The target was acetyltransferase At1g77540, a small protein from a flowering plant. The site was a largely helical surface with adjoining loops, approached by a nanobody (VHH). All structures and binding outcomes described here were computed, and none was measured.

Target sequence: MTNTAATTEAKMATEPPKIVWNEGKRRFETEDHEAFIEYKMRNNGKVMDLVHTYVPSFKRGLGLASHLCVAAFEHASSHSISIIPSCSYVSDTFLPRNPSWKPLIHSEVFKSSI

Starting nanobody sequence: QVQLVESGGGLVQAGGSLRLSCAASGFLLKFYYKGWYRQAPGKEREFVAAIDPADGSTYYADSVKGRFTISRDNAKNTVYLQMNSLKPEDTAVYYCAVGLADEPGRRFFYYYWGQGTQVTVSS

The two are predicted to dock like this:
Amino acid sequence: MTNTAATTEAKMATEPPKIVWNEGKRRFETEDHEAFIEYKMRNNGKVMDLVHTYVPSFKRGLGLASHLCVAAFEHASSHSISIIPSCSYVSDTFLPRNPSWKPLIHSEVFKSSI
Amino acid sequence: QVQLVESGGGLVQAGGSLRLSCAASGFLLKFYYKGWYRQAPGKEREFVAAIDPADGSTYYADSVKGRFTISRDNAKNTVYLQMNSLKPEDTAVYYCAVGLADEPGRRFFYYYWGQGTQVTVSS
């Protein structure tokens, strides 16, 4: 492995993009508010439905969509919340590439997997 | 606060052994790819070992195969590097890192890094 991705992160000597929780807008977002993952709470707050992921074109290629997903999944894990992956990025890109996160998916969400 | 803290480094004679630990706080290691990297003075940071969170598959740089073993303990939120048969060439600062598979065409993307622990192997 050439470690190109790891070298890129190490060479910048920078922390990953900071993602903040904006509870009022039901989003996890970058500090400048320009990229986000939006959710709806369901089942009395026990289920987080990830409905929309947005990264503007000039911010793409930086791993932001995956960082936004991680912020949402980490929040869900720490609060015993399960995830509905309604957003196609989450269901079609993030979860297939990072299957270790699948156990957080709400158990009744198999009809939409394709 | 996300934090990775390495420990277990030190001075050791050639042929000796050390066990490095990397404890995570603020997140659960079980979800992430985790790896060890090292940087000798004046050199670029280089890959040492990694473990896939989904199936536990391990990967090693050729220079350390057979001598180093990466392992994890999800209950302790810790990843380890057992280093045996150490050589002076293994002298470096060792960093743990965690990341994800992201972007089409990219296999690993590491974005949380520890501050490093020094390993010095004397002849």

Residues are numbered sequentially along each chain, not by an antibody scheme. In the starting model, the binder's CDR1 lay against target Glu74, Ser100, Trp101 and Leu104, and CDR2 against Pro99 and Ser100. CDR3 reached target Pro16, His67, Val70, Arg97 and Asn98. Each trial edited the binder and was compared with the parent sequence, meaning the best design up to that point.

## Trial 1: D102N

D102N in CDR3 left predicted affinity essentially unchanged and was not kept. Binder Asp102 had only grazed target Gly63, Ser66 and Arg97. In a shifted pose, the neutral asparagine hydrogen-bonded to Ser66 and, through the backbone, to Arg97, but these bonds brought no evident benefit.

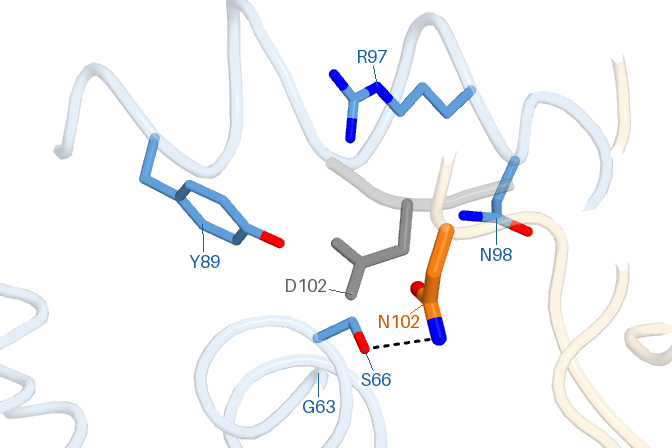
D102N is shown near target Ser66 and Arg97, with the old side chain in gray, the new one in orange and target residues in blue. Throughout, dashed lines are the polar contacts of just the one model drawn; the discussion ignores those that don't recur across predictions.

## Trial 2: L100F

L100F in CDR3 gave a predicted gain and entered the parent sequence. Binder Leu100 had rested on target Val70 and Asn98, whereas phenylalanine lay against Ser66, His67 and Val70. The broad, flat ring probably covered this helical face better than the branched leucine.

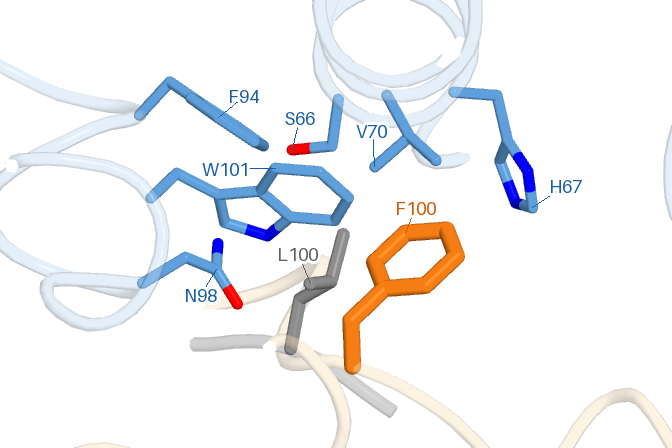
L100F is shown with target Ser66, His67, Val70 and Asn98.

## Trial 3: Y32F

The CDR1 edit Y32F ranked lower and was discarded. Binder Tyr32 had packed against target Glu74 and Trp101 and hydrogen-bonded to Glu74. Phenylalanine kept that packing and added Val70, but lacked the hydroxyl for the bond, a likely reason for the loss. The pose also moved, separating binder Pro104 from target Arg97.

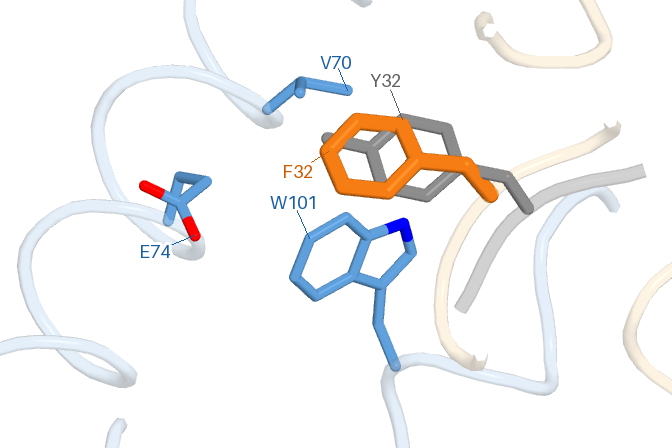
Y32F is shown with target Val70, Glu74 and Trp101.

## Trial 4: F31I

F31I, also in CDR1, produced a large predicted loss and was dropped. Binder Phe31 had leaned on target Ser77 and Trp101, with a backbone hydrogen bond to Ser100. The variant could not be placed reliably on the target, suggesting that a smaller, branched hydrophobic group was no substitute for the ring.

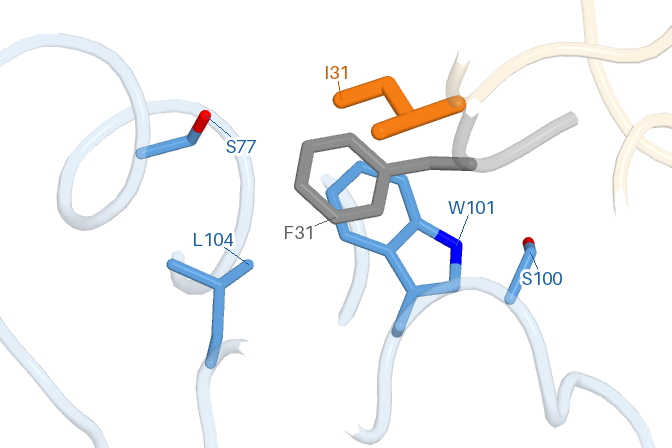
F31I is shown with target Ser77, Ser100, Trp101 and Leu104.

## Trial 5: Y32M and A101F

Together, Y32M in CDR1 and A101F in CDR3 ranked far lower, and neither was kept. No dependable binding geometry emerged. Methionine removed the ring and hydroxyl that had met target Trp101 and Glu74. Phenylalanine added bulk where binder Ala101 had sat against target Arg97 and made a backbone hydrogen bond to Asn98. Either edit could have been responsible.

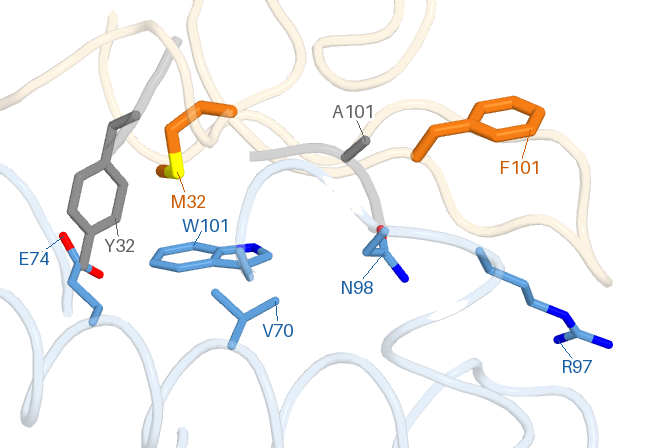
Y32M and A101F are shown with target Glu74, Arg97, Asn98 and Trp101.

## Trial 6: F100D

F100D was expected to reduce affinity sharply and was rejected. The binder's ring had covered target Ser66, His67 and Val70, and without it the placement became uncertain. A short, charged aspartate is costly to strip of water and was probably ill suited to the surface around Val70.

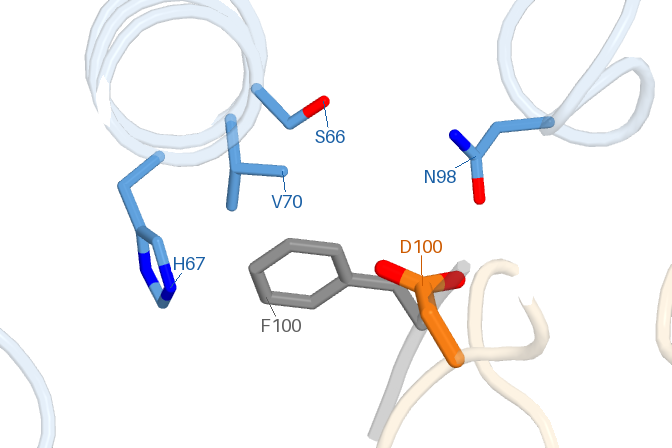
F100D, laid onto the parent's pose, is shown with target Ser66, His67 and Val70.

## Trial 7: F108Y

With F108Y in CDR3, the design ranked about level with the parent sequence, which was retained. Binder Phe108 had brushed target Thr7, and after a change of pose tyrosine brushed Glu9. The added hydroxyl apparently found little to do at this edge of the interface.

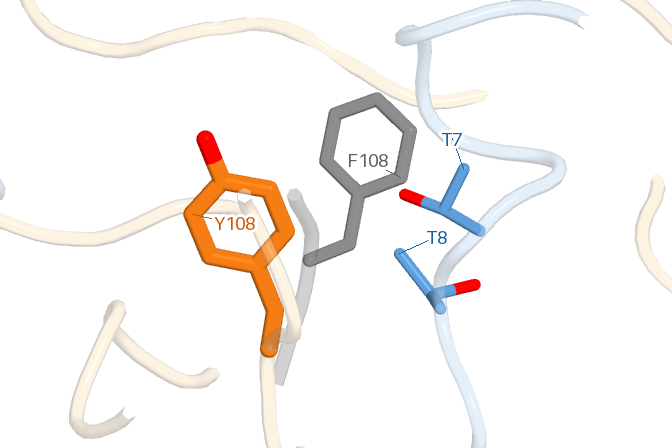
F108Y is shown with target Thr7 and Thr8.

## Trial 8: Y111R

Y111R in CDR3 was expected to enhance affinity and was carried forward. Binder Tyr111 had contacted target Pro16 and hydrogen-bonded to His67. Arginine instead lay against Val70 and formed a salt bridge with Glu74, which plausibly suited its long, positively charged side chain.

The pose adjusted, so other contacts may have contributed. Binder Asp102 gained a hydrogen bond to target Ser66, and binder Tyr112 gained packing and a hydrogen bond with Glu74. Binder Tyr32 lost its packing on Glu74, and binder Ala54 left target Pro99.

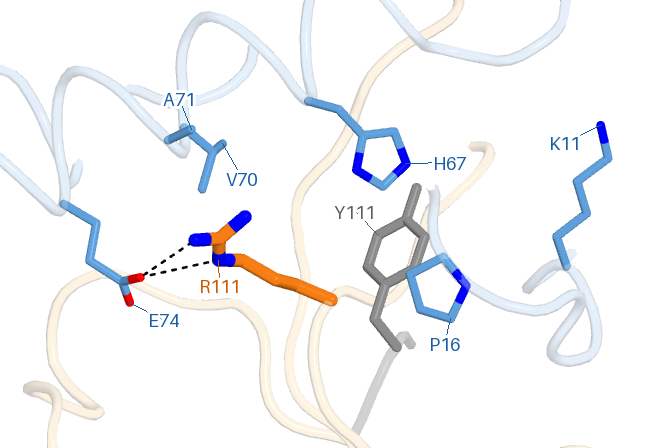
Y111R is shown with target Pro16, His67, Val70 and Glu74.

## Trial 9: Y59R

Y59R in CDR2 gave neither a predicted gain nor a loss and was set aside. Binder Tyr59 had had no stable partner, while arginine formed a salt bridge with target Glu9. The accompanying movement drew binder Phe109 off target Lys11 and binder Arg111 off Val70, perhaps offsetting the new pair. Binder Arg107 also moved away from Lys11.

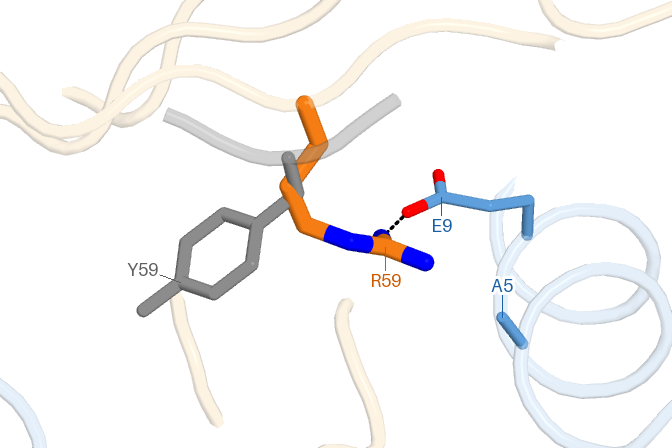
Y59R is shown with target Ala5 and Glu9.

## Trial 10: R107H

The CDR3 edit R107H made no clear difference to the ranking and was not adopted. Binder Arg107 had been close to the similarly charged target Lys11, and the largely neutral histidine rested against Glu9 instead. The apparent repulsion therefore seemed to have cost little.

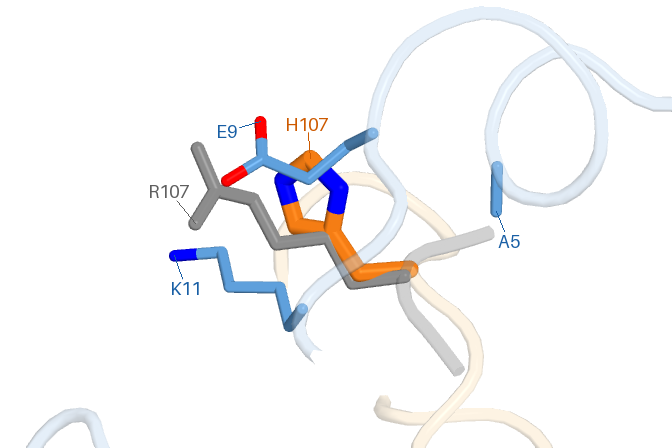
R107H is shown with target Glu9 and Lys11.

## Trial 11: D52N and F100L

Combining D52N in CDR2 with F100L in CDR3 gave a predicted loss, and the parent sequence stood. Binder position 52 made no lasting target contact with either side chain. Leu100 touched target Ser66, Val70, Asn98 and Trp101 but gave up His67. Elsewhere, binder Phe31, Asp102 and Pro104 lost their contacts with target Ser77, Ser66 and Arg97, respectively. The result agreed with trial 2, although D52N could also have contributed.

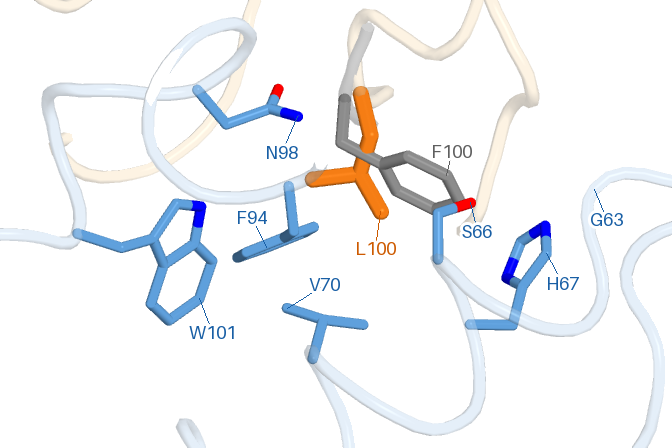
F100L is shown with target Ser66, His67, Val70, Asn98 and Trp101.

## Trial 12: F100L and R107A

F100L paired with R107A ranked lower and was not kept. In an altered pose, binder Leu100 met target Val70 and Trp101 rather than Ser66 and His67, while Ala107 only skimmed Thr8 and Lys11. Binder Arg111 gained a hydrogen bond to target His67, but binder Phe31, Phe109 and Tyr112 lost packing on target Ser77, Lys11 and Glu74, respectively. Removal of the ring at position 100 was again a plausible cause, though the effect of R107A was not isolated.

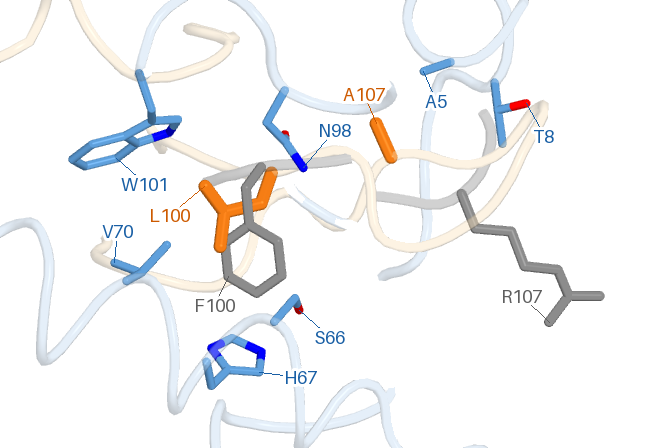
F100L and R107A are shown with target Thr8, His67, Val70 and Trp101.

## Trial 13: R107E

R107E was expected to reduce affinity and was discarded. Where binder Arg107 had placed a like charge near target Lys11, glutamate packed against the lysine and formed a salt bridge. These seemingly favorable contacts did not explain the loss.

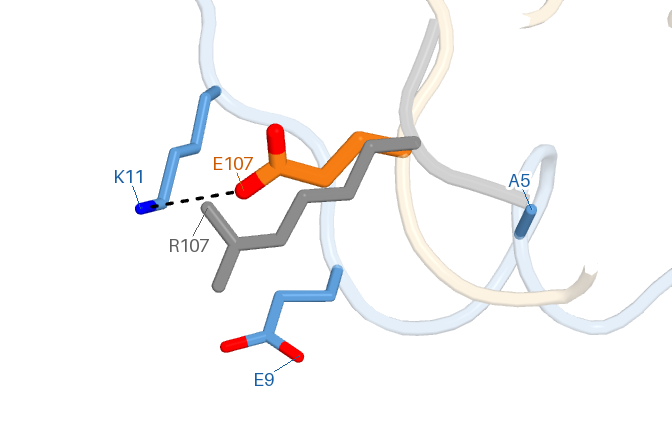
R107E is shown with target Glu9 and Lys11.

## Trial 14: F31W

A predicted loss followed F31W, and the edit was dropped. Tryptophan preserved binder Phe31's packing on target Ser77, Trp101 and Leu104 and its backbone hydrogen bonds to Ser100 and Trp101. It added a hydrogen bond to target Ser77 and packing on target Ser100 and Pro103. However, binder Arg107 and Phe109 moved away from target Lys11. The larger ring may have disturbed the fit elsewhere, since its own contacts did not account for the result.

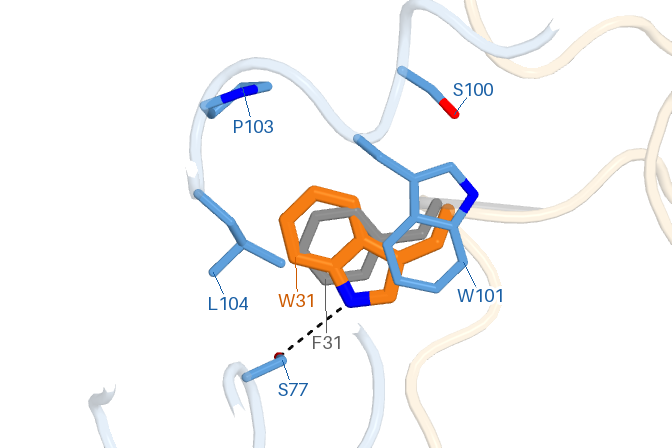
F31W is shown with target Ser77, Ser100, Trp101, Pro103 and Leu104.

## Trial 15: Y32N

Y32N ranked far below the parent sequence and was rejected. Binder Tyr32 had lain against target Val70 and Trp101 while hydrogen-bonding to Glu74, and the variant had no well-defined placement. Asparagine can donate hydrogen bonds but probably lacked the necessary reach and packing surface. Alongside Y32F, this suggested that both ring and hydroxyl mattered.

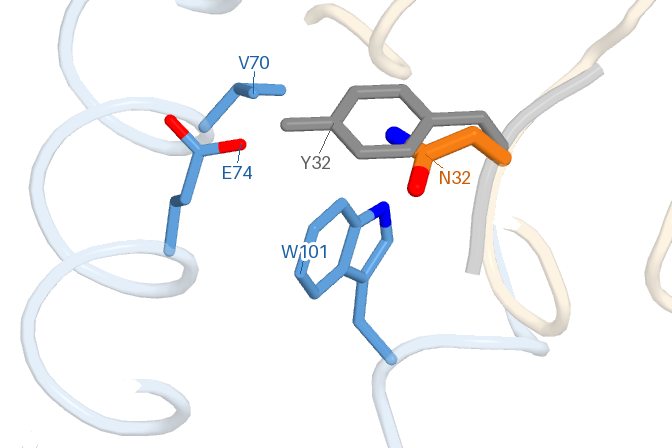
Y32N, laid onto the parent's pose, is shown with target Val70, Glu74 and Trp101.

## Trial 16: F109L

F109L in CDR3 ranked higher and became part of the parent sequence. Binder Phe109 had contacted target Lys11, Leu62 and Gly63, whereas leucine settled against Gly63 and His67. As the pose changed, binder Arg107 left target Lys11 and binder Arg111 left Val70. The smaller hydrophobic side chain may have let the loop sit better against the helix bearing His67.

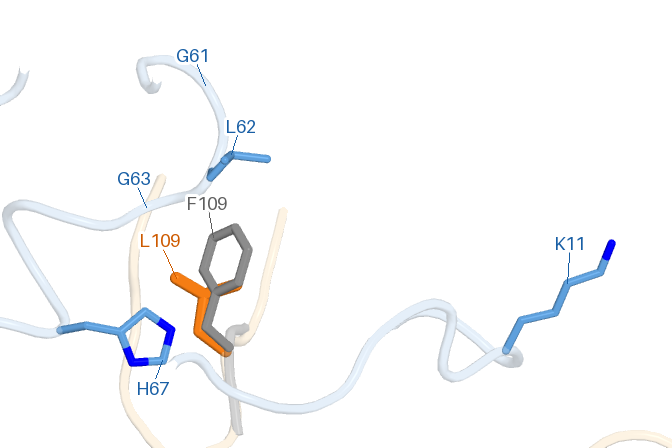
F109L is shown with target Lys11, Leu62, Gly63 and His67.

## Trial 17: R111T

R111T brought a large predicted loss and was not retained. Binder Arg111 had packed against target Ala71 and formed the salt bridge with Glu74. The short, uncharged threonine made only glancing contact with target Pro16 and His67. As in trial 8, length and positive charge appeared valuable here.

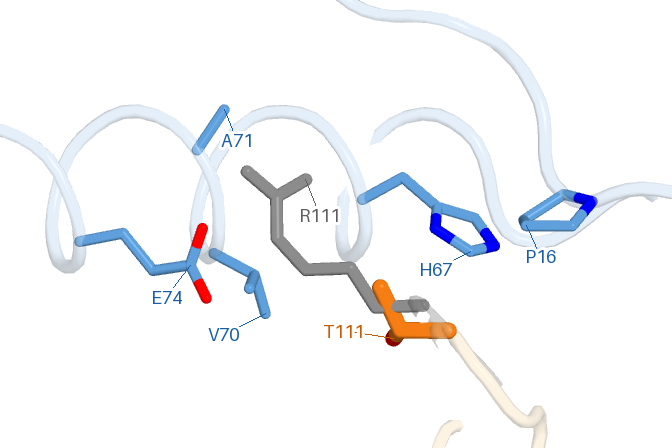
R111T is shown with target Pro16, His67, Ala71 and Glu74.

## Trial 18: E103P and P104K

The adjacent CDR3 edits E103P and P104K gave a predicted gain, and both were carried forward. Binder Glu103 had scarcely reached target Arg97, against which binder Pro104 had packed. In the new pose, binder Pro103 packed against target Thr93 and Arg97 and made a backbone hydrogen bond to Arg97. Binder Lys104 lightly touched target Tyr89 and Thr93, and binder Asp102 lost its bond to target Ser66. Moving the rigid proline one place earlier may have shaped the loop more favorably, but neither edit was tested alone.

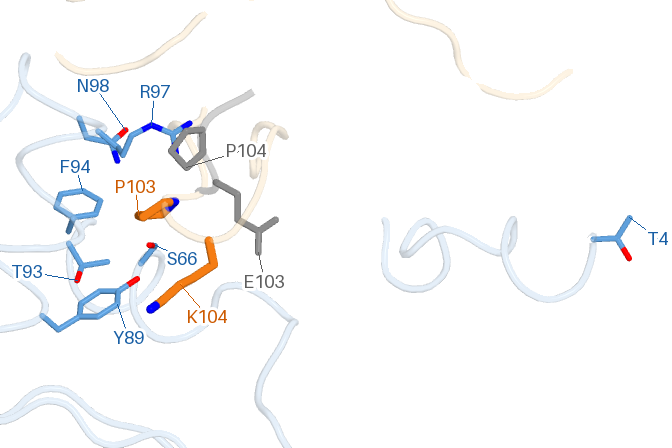
E103P and P104K are shown with target Tyr89, Thr93 and Arg97.

## Trial 19: F31S

F31S was expected to reduce affinity greatly and was discarded. Binder Phe31 had covered target Ser77, Trp101 and Leu104, with a backbone hydrogen bond to Ser100. With serine, no trustworthy arrangement of the complex was obtained. The small polar side chain presumably left this largely hydrophobic patch unfilled.

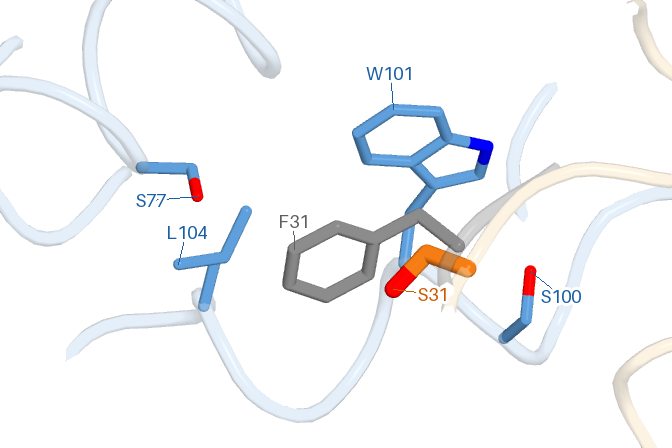
F31S, laid onto the parent's pose, is shown with target Ser77, Ser100, Trp101 and Leu104.

## Best design and target preferences

The best design was that of trial 18, carrying L100F, E103P, P104K, F109L and Y111R, all in CDR3. It ranked far higher than the starting nanobody, and its interface was predicted with confidence.

Final nanobody sequence: QVQLVESGGGLVQAGGSLRLSCAASGFLLKFYYKGWYRQAPGKEREFVAAIDPADGSTYYADSVKGRFTISRDNAKNTVYLQMNSLKPEDTAVYYCAVGFADPKGRRFLYRYWGQGTQVTVSS

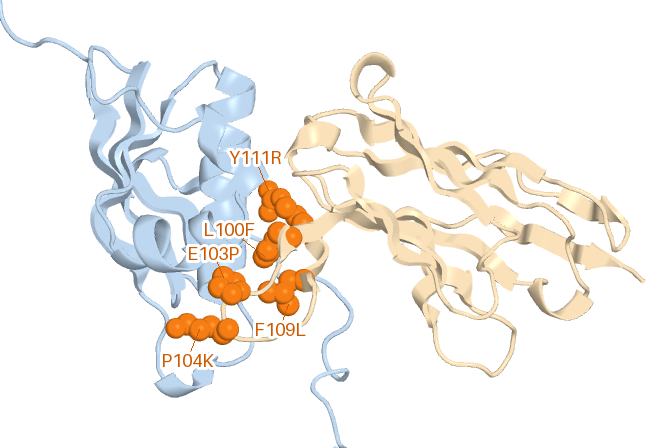
The final complex is shown with the target in pale blue, the binder in pale orange and side chains that differ from the start as orange spheres.

The predictions favored three aromatic anchors on the binder. Phe31 suited target Ser77, Trp101 and Leu104 better than any smaller or larger residue tried. Tyr32 offered a ring to target Val70 and Trp101 and a hydroxyl to Glu74, and Phe100 covered target Ser66, His67 and Val70.

Target Glu74 was the polar center of the modelled interface, engaging binder Tyr32, Tyr112 and the long, positive Arg111. The predictions also favored a moderately sized hydrophobic residue, binder Leu109, beside target Gly63 and His67, and the binder's Pro103–Lys104 pair near target Thr93 and Arg97.

They argued against shrinking any of the aromatic anchors, enlarging position 31, placing an acid at 100 or putting a short, neutral residue at 111. New salt bridges to target Glu9 or Lys11 brought no predicted gain, so an added contact was not in itself a sign of a better design.